# Mutating a helical minibinder against a cytochrome P460 family protein

Target, a bacterial cytochrome P460 family protein: MSQLKRALPLHLAGVASLLIFASAQGADKSSPAFEGKDTLLRPQGYREWVFVGSSLGLRYPKGVEKPSSSQAKSFNNVYIDPAAFRAFSRTGQFPEGTVMVLEILSSDAKAEPGLQGEYEREFIALEAAVKDRRRFDGGWGYFSFDDGEGKLKEKATPFARASCFECHDKKAALDHVFTQFYPVLRAAQPRK

Starting minibinder, 83 residues: MSLLERYENFLFRNILRDPPRAKRVFLSYLRQLDREPGGEERLRAHLERLYRRRPEAADVVERIAREHGREDALEIARAVRRS

Modelled complex:
């Protein structure tokens, strides 16, 4: 009796499988959501993406100021969209439409007897990078979803090219990405 | 209007009116200033303007900086208060 129900949907599943297969082929590509030329909708659900890694206190130098890791002020958590991660793992290249999210949190410390260390405290900001050579001079657009008033914007236009993006171009190990800081990305690269 | 100007305007208007939200904005402001070579001078100038108009803001700024381990910002805030 249960075996008769097993056979019933195969013909519809076969036709639907062809359509679903075509949709699944499209789902493997990265798909950032833009309005118009360069307005990016804020990525949703990025915490379910591939966690690339975190840094504590990583920042650009400020003139003659001496950086100190003991004064680390934020965690920078990086996620990459899963389709871009899979393509990077196959090819060693970030495909067009790659989205990376930078989640920024303050830190706190526990120094009392027992378990000690530093950990995430408060959400501060959300940023994104999108690879798209048709939209962006230099191939990547960089976005902040901070509205300047303590909330997240639903959409953003990219930073001006002359801001801190030029440091990404000059100092990144691969394709404007600091893979030197992310063992997950280095381990995912194809064998060479 | 630049993101730094938006932070500064928000803090000027709201640091006493909405302290929890002003805390989040101030932390974001400090992080953005860390990306800029003139960030410390910009912070100093902003606090000089803020304290002149709203002297009570100095206690709020110092508390935020202290509670979040921003000793660099705390030193600047104290120096502005003394001047």
């Amino acid at each position: 009796m249960s075996q008769l129900k097993r056979a019933l949907p195969l013909h519809l599943a076969g036709v639907a499988s062809l359509l679903i297969f075509a949709s699944a082929q499209g789902a493997d590509k990265s798909s950032p959501a833009f309005e118009g030329k360069d307005t990016l909708l804020r990525p949703q659900g990025y915490r379910e993406w591939v966690f690339v890694g975190s840094s504590l206190g990583l920042r650009y130098p400020k003139g003659v100021e001496k950086p100190s890791s003991s004064q680390a002020k934020s965690f920078n958590n990086v996620y990459i969209d899963p389709a871009a991660f899979r393509a990077f793992s196959r090819t060693g290249q970030f495909p067009e439409g790659t989205v990376m999210v930078l989640e920024i949190l303050s830190s706190d410390a526990k120094a009392e007897p027992g378990l000690q260390g530093e950990y995430e405290r408060e959400f501060i900001a959300l940023e994104a990078a999108v690879k798209d050579r048709r939209r962006f001079d230099g191939g990547w657009g960089y976005f902040s979803f901070d509205d300047g008033e303590g909330k997240l914007k639903e959409k953003a236009t990219p930073f001006a090219r002359a801001s801190c993006f030029e440091c990404h171009d000059k100092k990144a190990a691969l394709d404007h990405v600091f893979t030197q800081f992310y063992p997950v990305l280095r381990a995912a690269q194809p064998r060479k | 209007m630049s993101l730094l100007e938006r932070y500064e305007n928000f803090l000027f208007r709201n640091i006493l009116r909405d302290p929890p939200r002003a805390k989040r904005v101030f932390l974001s402001y400090l992080r953005q200033l860390d990306r800029e070579p003139g960030g410390e001078e910009r912070l100093r100038a902003h606090l000089e303007r803020l304290y002149r108009r709203r002297p009570e803001a100095a206690d709020v700024v110092e508390r935020i900086a202290r509670e979040h381990g921003r000793e660099d910002a705390l030193e600047i805030a104290r120096a502005v208060r003394r001047s």

The site on the target comprised strand residues, including I104, S106, R121, E122, I124 and E127, and neighbouring loops, one of them an acidic stretch running from D146 to G150. All structures and outcomes here came from computational prediction, not measurement. Each trial mutated the best binder so far, called the reference.

## Helix contacts with the strands and loops

Trial 1 changed R to K at position 6 and R to L at position 31, and the variant looked like a better binder in the prediction. In helix 1, K6 kept a hydrogen bond to the target's D147 backbone but lost the salt bridge to E149. In helix 2, L31 gave up a salt bridge to target E127 and packed against both I104 and I124, while binder L27 settled onto E122 and I124. Leucine plausibly suited these isoleucines, although neither mutation was tested alone. This became the reference.

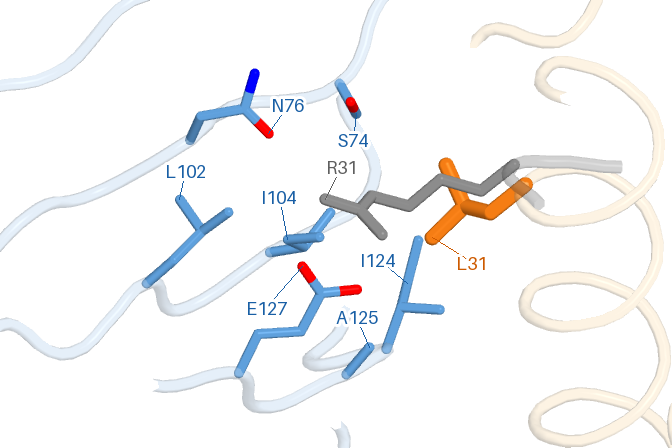
R to L at position 31 near target I104, I124 and E127, with the old side chain gray, the new one orange and target residues blue. Here and below, any dashes link polar atoms that lie close in one sampled model; the text counts only contacts that most of the models share.

In trial 2, the model estimated that H to N at position 68 left binding about unchanged. This helix 4 residue still hydrogen-bonded to and packed against target S106, but no longer reached R121 or E122, suggesting that the ring's extra contacts mattered little. The reference was retained.

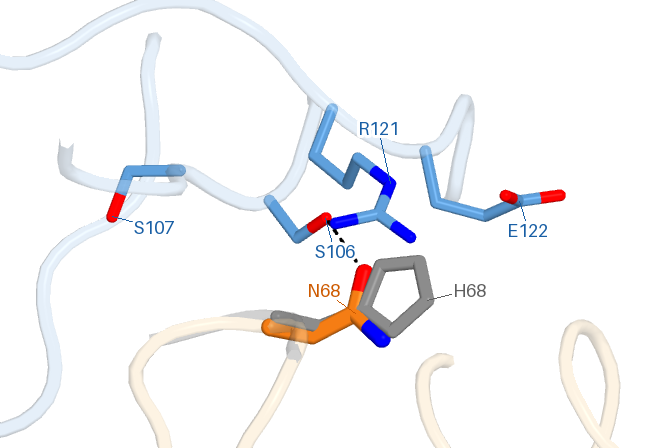
H to N at position 68, with target S106, R121 and E122.

Trial 3 combined F to L at position 10, E to A at 40 and D to E at 72, and was predicted to impair binding severely. F10 had rested on target E149 and D72 on target A72, whereas E40 had no steady partner. The variant could not be placed reliably, leaving the cause unresolved.

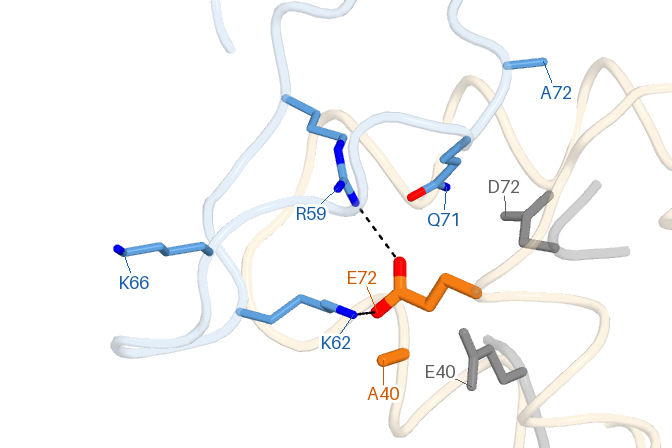
D to E at position 72 and E to A at 40, with target R59, K62 and A72.

In trial 4, L to F at position 3 and R to K at both 35 and 70 greatly reduced predicted binding. K35 preserved the salt bridge to target E127, and F3, like L3, only grazed the target. However, K70 lost the packing on target A72, and binder K23, L27 and H68 all stopped packing on E122. Conserving the charges was not enough.

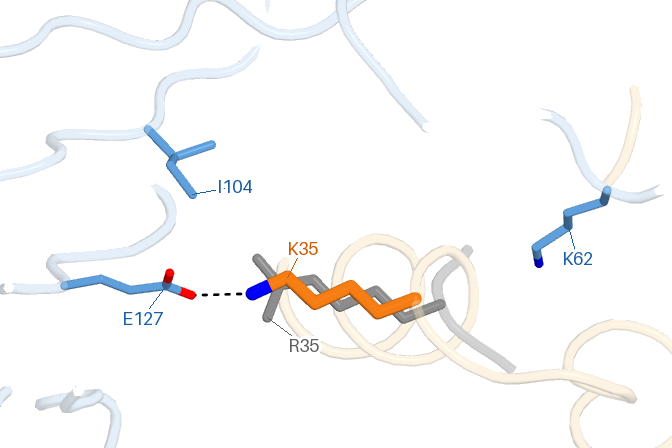
R to K at position 35, with target K62, I104 and E127.

For trial 5, with R to E at position 21, R to S at 35 and D to N at 72, the prediction was far weaker binding. No dependable pose emerged. R21 had hydrogen-bonded to the target's E149 backbone, so glutamate may have been repelled by that acidic loop, and serine was probably too short to replace R35 at E127.

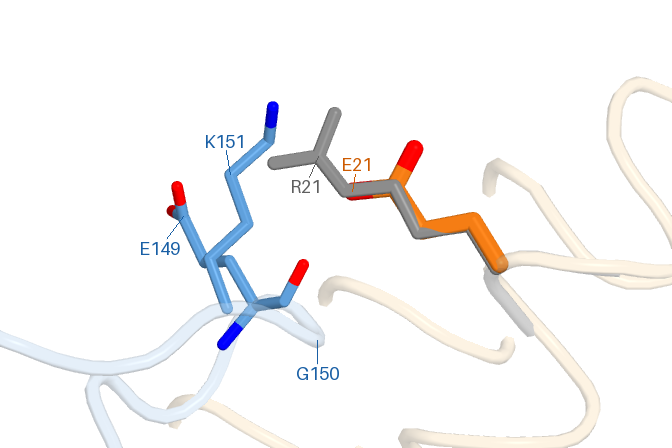
R to E at position 21, laid onto the earlier design's pose, with target E149, G150 and K151.

Trial 6 evaluated D to N at position 34, R to M at 35 and D to R at 72. This binder was expected to bind much more weakly, and its placement was uncertain. D34 had only brushed target R59, and D72 had packed on target A72. Methionine removed the charge that paired with E127, a possible but unisolated cause.

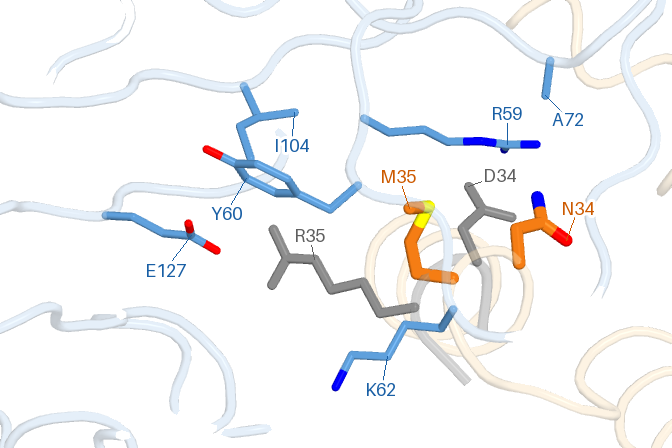
R to M at position 35 and D to N at 34, laid onto the earlier design's pose, with target R59, K62 and E127.

## The acidic loop and the strand edge

The trial 7 variant, with Y to S at position 7, E to D at 67 and H to N at 68, looked like a better binder in the model. Y7 had contacted target D146 and G148; S7 instead hydrogen-bonded to the G148 backbone, and binder L3 gained packing on D147 and G148. D67 kept its backbone bond to target R121 without the salt bridge, and N68 still bonded to S106. A smaller residue 7 may have let helix 1 fit the loop more closely. All three mutations entered the reference.

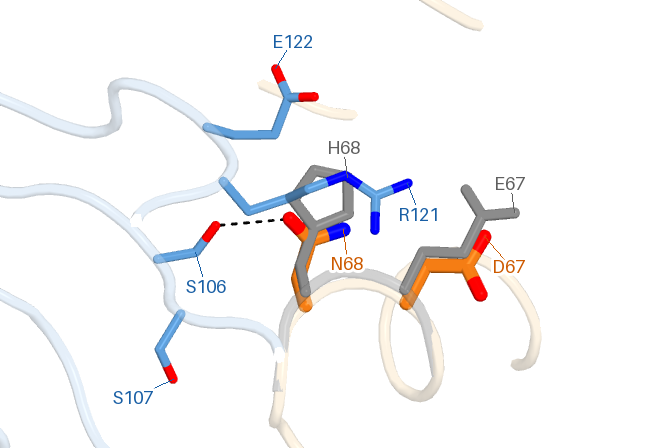
H to N at position 68 and E to D at 67, with target S106, S107, R121 and E122.

In trial 8, the model estimated that K to E at position 6, K to R at 23 and R to Q at 35 sharply diminished binding. R23 preserved the contacts with target E122, but Q35 lost the bridge to E127. E6 put a negative charge beside the acidic loop, and binder L3 and S7 lost their contacts with G148. Either charge change could have contributed.

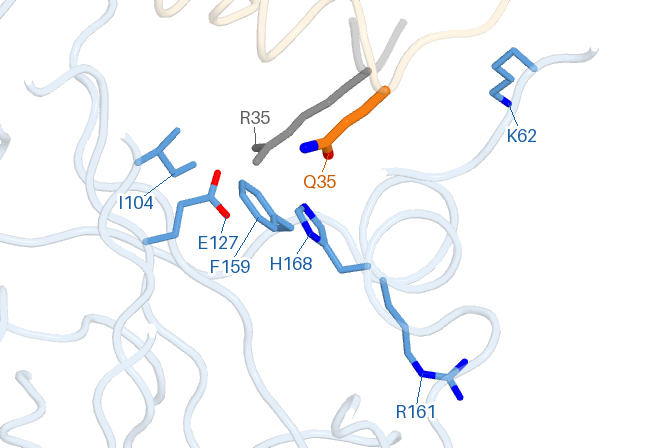
R to Q at position 35, with target K62, I104 and E127.

Trial 9 made a single mutation, L to I at position 27, which was predicted to impair binding severely. I27 still packed on target I124 but no longer on E122. Binder K23 also lost its E122 packing, and R24 its hydrogen bond to the target's G150 backbone. Since the two side chains are isomers, shape was the likely issue: branching nearer the backbone may have disturbed the seating of helix 2.

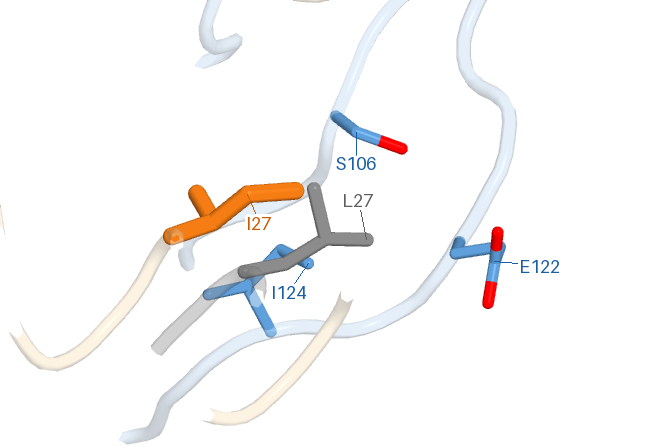
L to I at position 27, with target S106, E122 and I124.

In trial 10, V to I at position 25 and L to M at 27 greatly reduced predicted binding. V25 had lain against target E149, and L27 against E122 and I124. Both replacements were hydrophobic but longer and may have fitted poorly, though no reliable pose was available to show it.

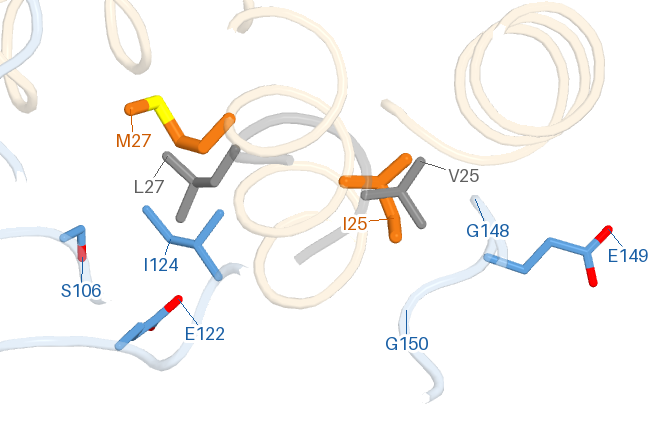
V to I at position 25 and L to M at 27, with target E122, I124 and E149.

For trial 11, with L to Y at position 27, N to Q at 68 and E to D at 75, the prediction was weaker binding. Y27 left target E122, bonded to the K73 backbone and packed on S74, S106 and I124. Q68 lost the bond to S106, binder L31 lost I124, and position 75 still had no steady contact. The new contacts apparently did not repay the losses.

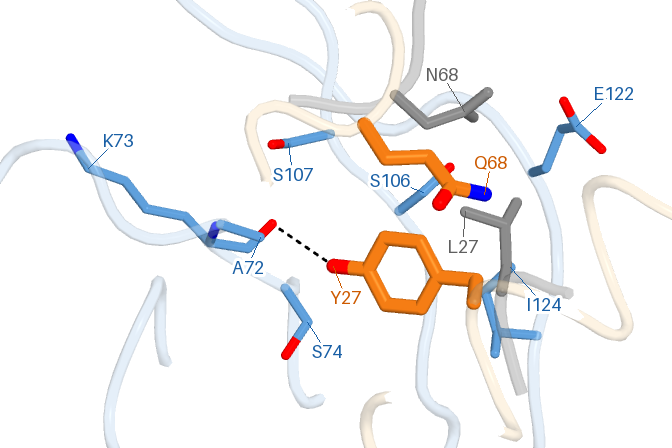
L to Y at position 27 and N to Q at 68, with target K73, S74, S106, E122 and I124.

Trial 12 evaluated K to R at position 6 and D to E at 67. This binder was expected to bind about as strongly as the reference. R6 packed on target G148 and E149, E67 restored the salt bridge to R121, and binder D34 paired with K62. Exposed salt bridges compete with water, which may explain why they brought no benefit. Neither reversion was kept.

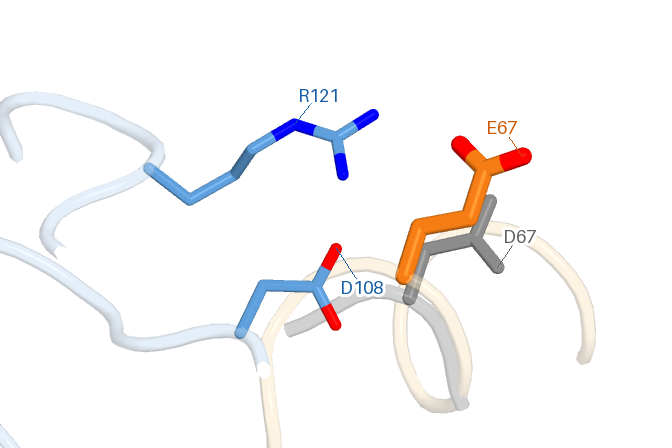
D to E at position 67, with target D108 and R121.

## Helix 2 and the surrounding contacts

In trial 13, the variant with L to A at position 30 looked neither better nor worse in the prediction. Neither side chain made steady contact with the target, consistent with a position outside the interface. The reference kept its leucine.

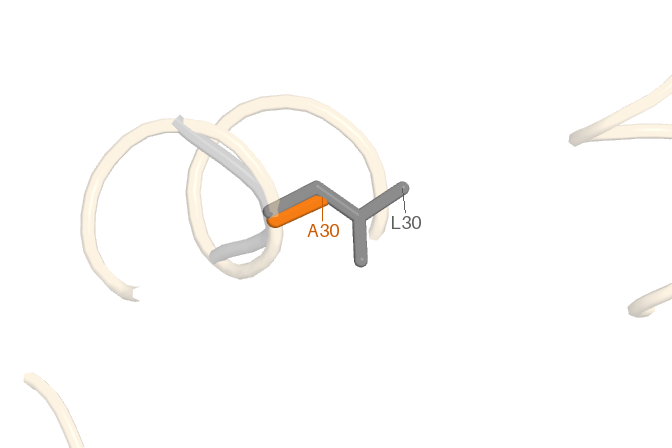
L to A at position 30, with no target residue close enough to be drawn.

In trial 14, the model estimated that E to Y at position 36 and D to R at 72 diminished binding. Y36 lost the backbone hydrogen bond to target K62, and R72 no longer packed on target A72. Binder N68 also stopped packing on S106, and G69 lost its backbone bond to S107, suggesting a loosening along that strand.

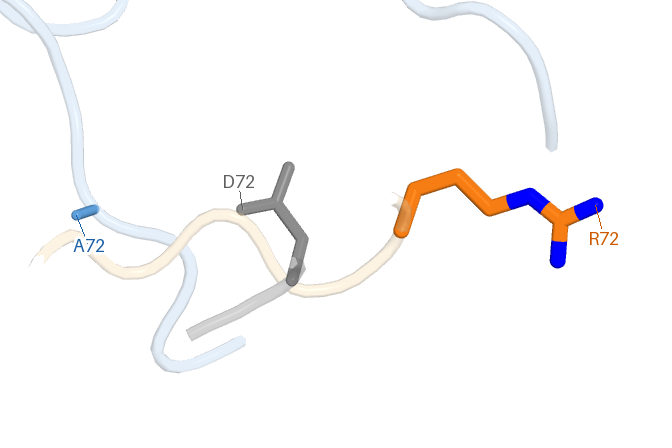
D to R at position 72, with target A72.

Trial 15 changed only V to A at position 25, which was predicted to improve binding. A25 still packed on target E149, while binder R21, one helical turn away, gained a salt bridge to E149 and packing on E149 and G150. The smaller side chain probably gave the loop room to nestle against helix 2. This became the reference.

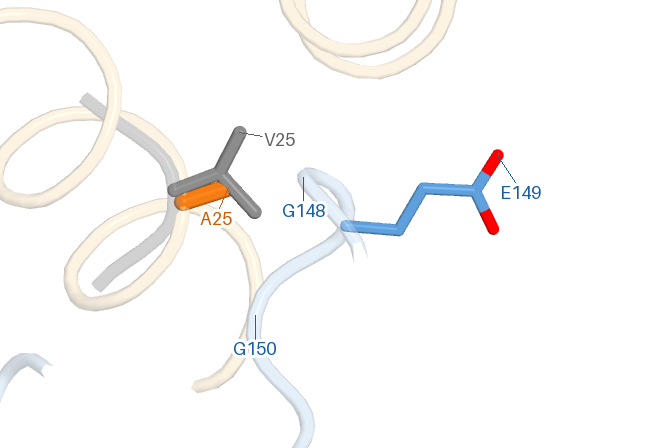
V to A at position 25, with target G148, E149 and G150.

In trial 16, K to A at position 6 and L to N at 27 reduced predicted binding. A6 lost the hydrogen bond to the target's D147 backbone and the packing on E149, while polar N27 only skimmed E122 and I124. Both positions gave up contacts, so their shares could not be separated.

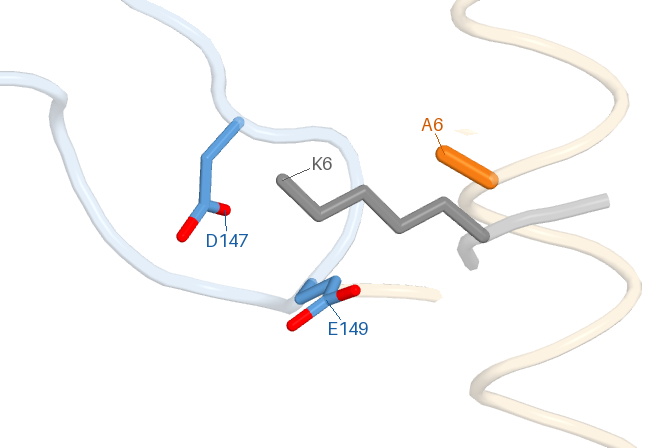
K to A at position 6, with target D147 and E149.

## Helix 1 against the acidic loop

For trial 17, with L to F at position 3, K to E at 6 and F to L at 10, the prediction was far weaker binding. All three original residues had touched the target's loop between D147 and E149, and the variant had no trustworthy pose. Charge repulsion and altered packing were both plausible causes.

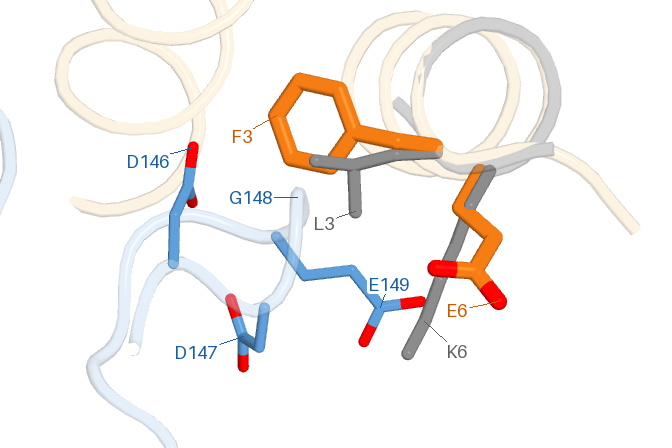
L to F at position 3 and K to E at 6, laid onto the earlier design's pose, with target D146 to E149.

Trial 18 evaluated F to H at position 10. This binder was expected to bind more weakly. H10 still packed on target E149, so the contacts did not explain the loss, although the smaller, more polar ring may have covered that side chain less well.

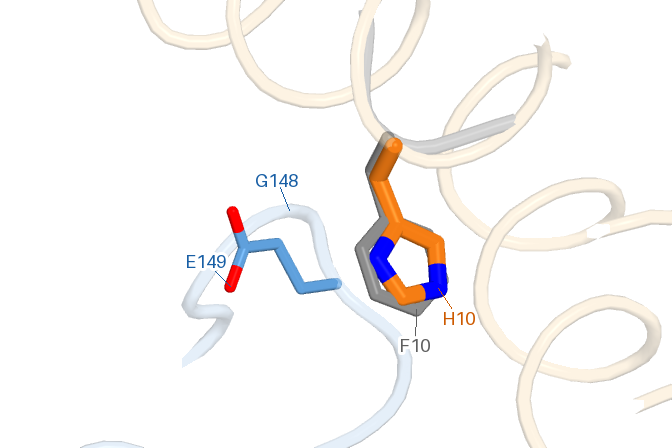
F to H at position 10, with target G148 and E149.

## What the target wanted from a binder

The best design came from trial 15 and was predicted to bind far better than the start, with a confidently modelled interface. It carried R to K at position 6, Y to S at 7, V to A at 25, R to L at 31, E to D at 67 and H to N at 68.

Its sequence: MSLLEKSENFLFRNILRDPPRAKRAFLSYLLQLDREPGGEERLRAHLERLYRRRPEAADVVERIARDNGREDALEIARAVRRS

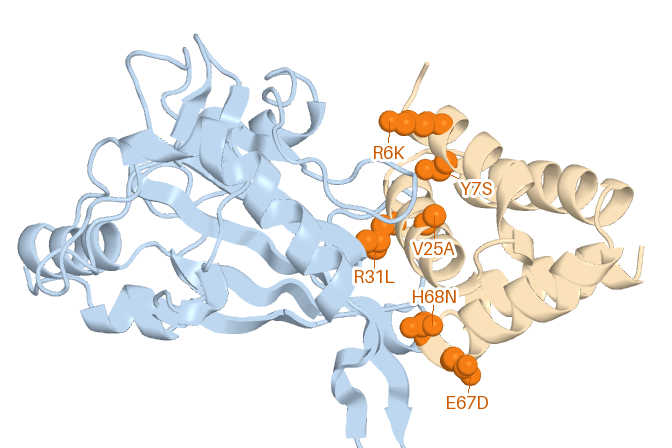
The whole final complex, with the target pale blue, the binder pale orange and side chains that differ from the start as orange spheres.

At the target's acidic loop, the predictions favored small side chains at binder positions 7 and 25, phenylalanine at 10 and lysine or arginine at 6, with R21 and R24 bonding to the loop backbone and S28 to D146. On the strands, they favored leucines at 27 and 31 over target I104, I124 and E122, flanked by K23 and R35 pairing with E122 and E127. Position 68 accepted histidine or asparagine as a partner for target S106, and position 30 tolerated alanine.

The clearest changes to avoid were isoleucine at 27 and histidine at 10, each unfavorable alone. Variants with any other replacement of L27, any replacement of R35 or D72, or glutamate at 6 or 21 were also predicted to bind worse, though always alongside other mutations. Overall, the predictions favored closely fitting side chains over additional salt bridges at the rim.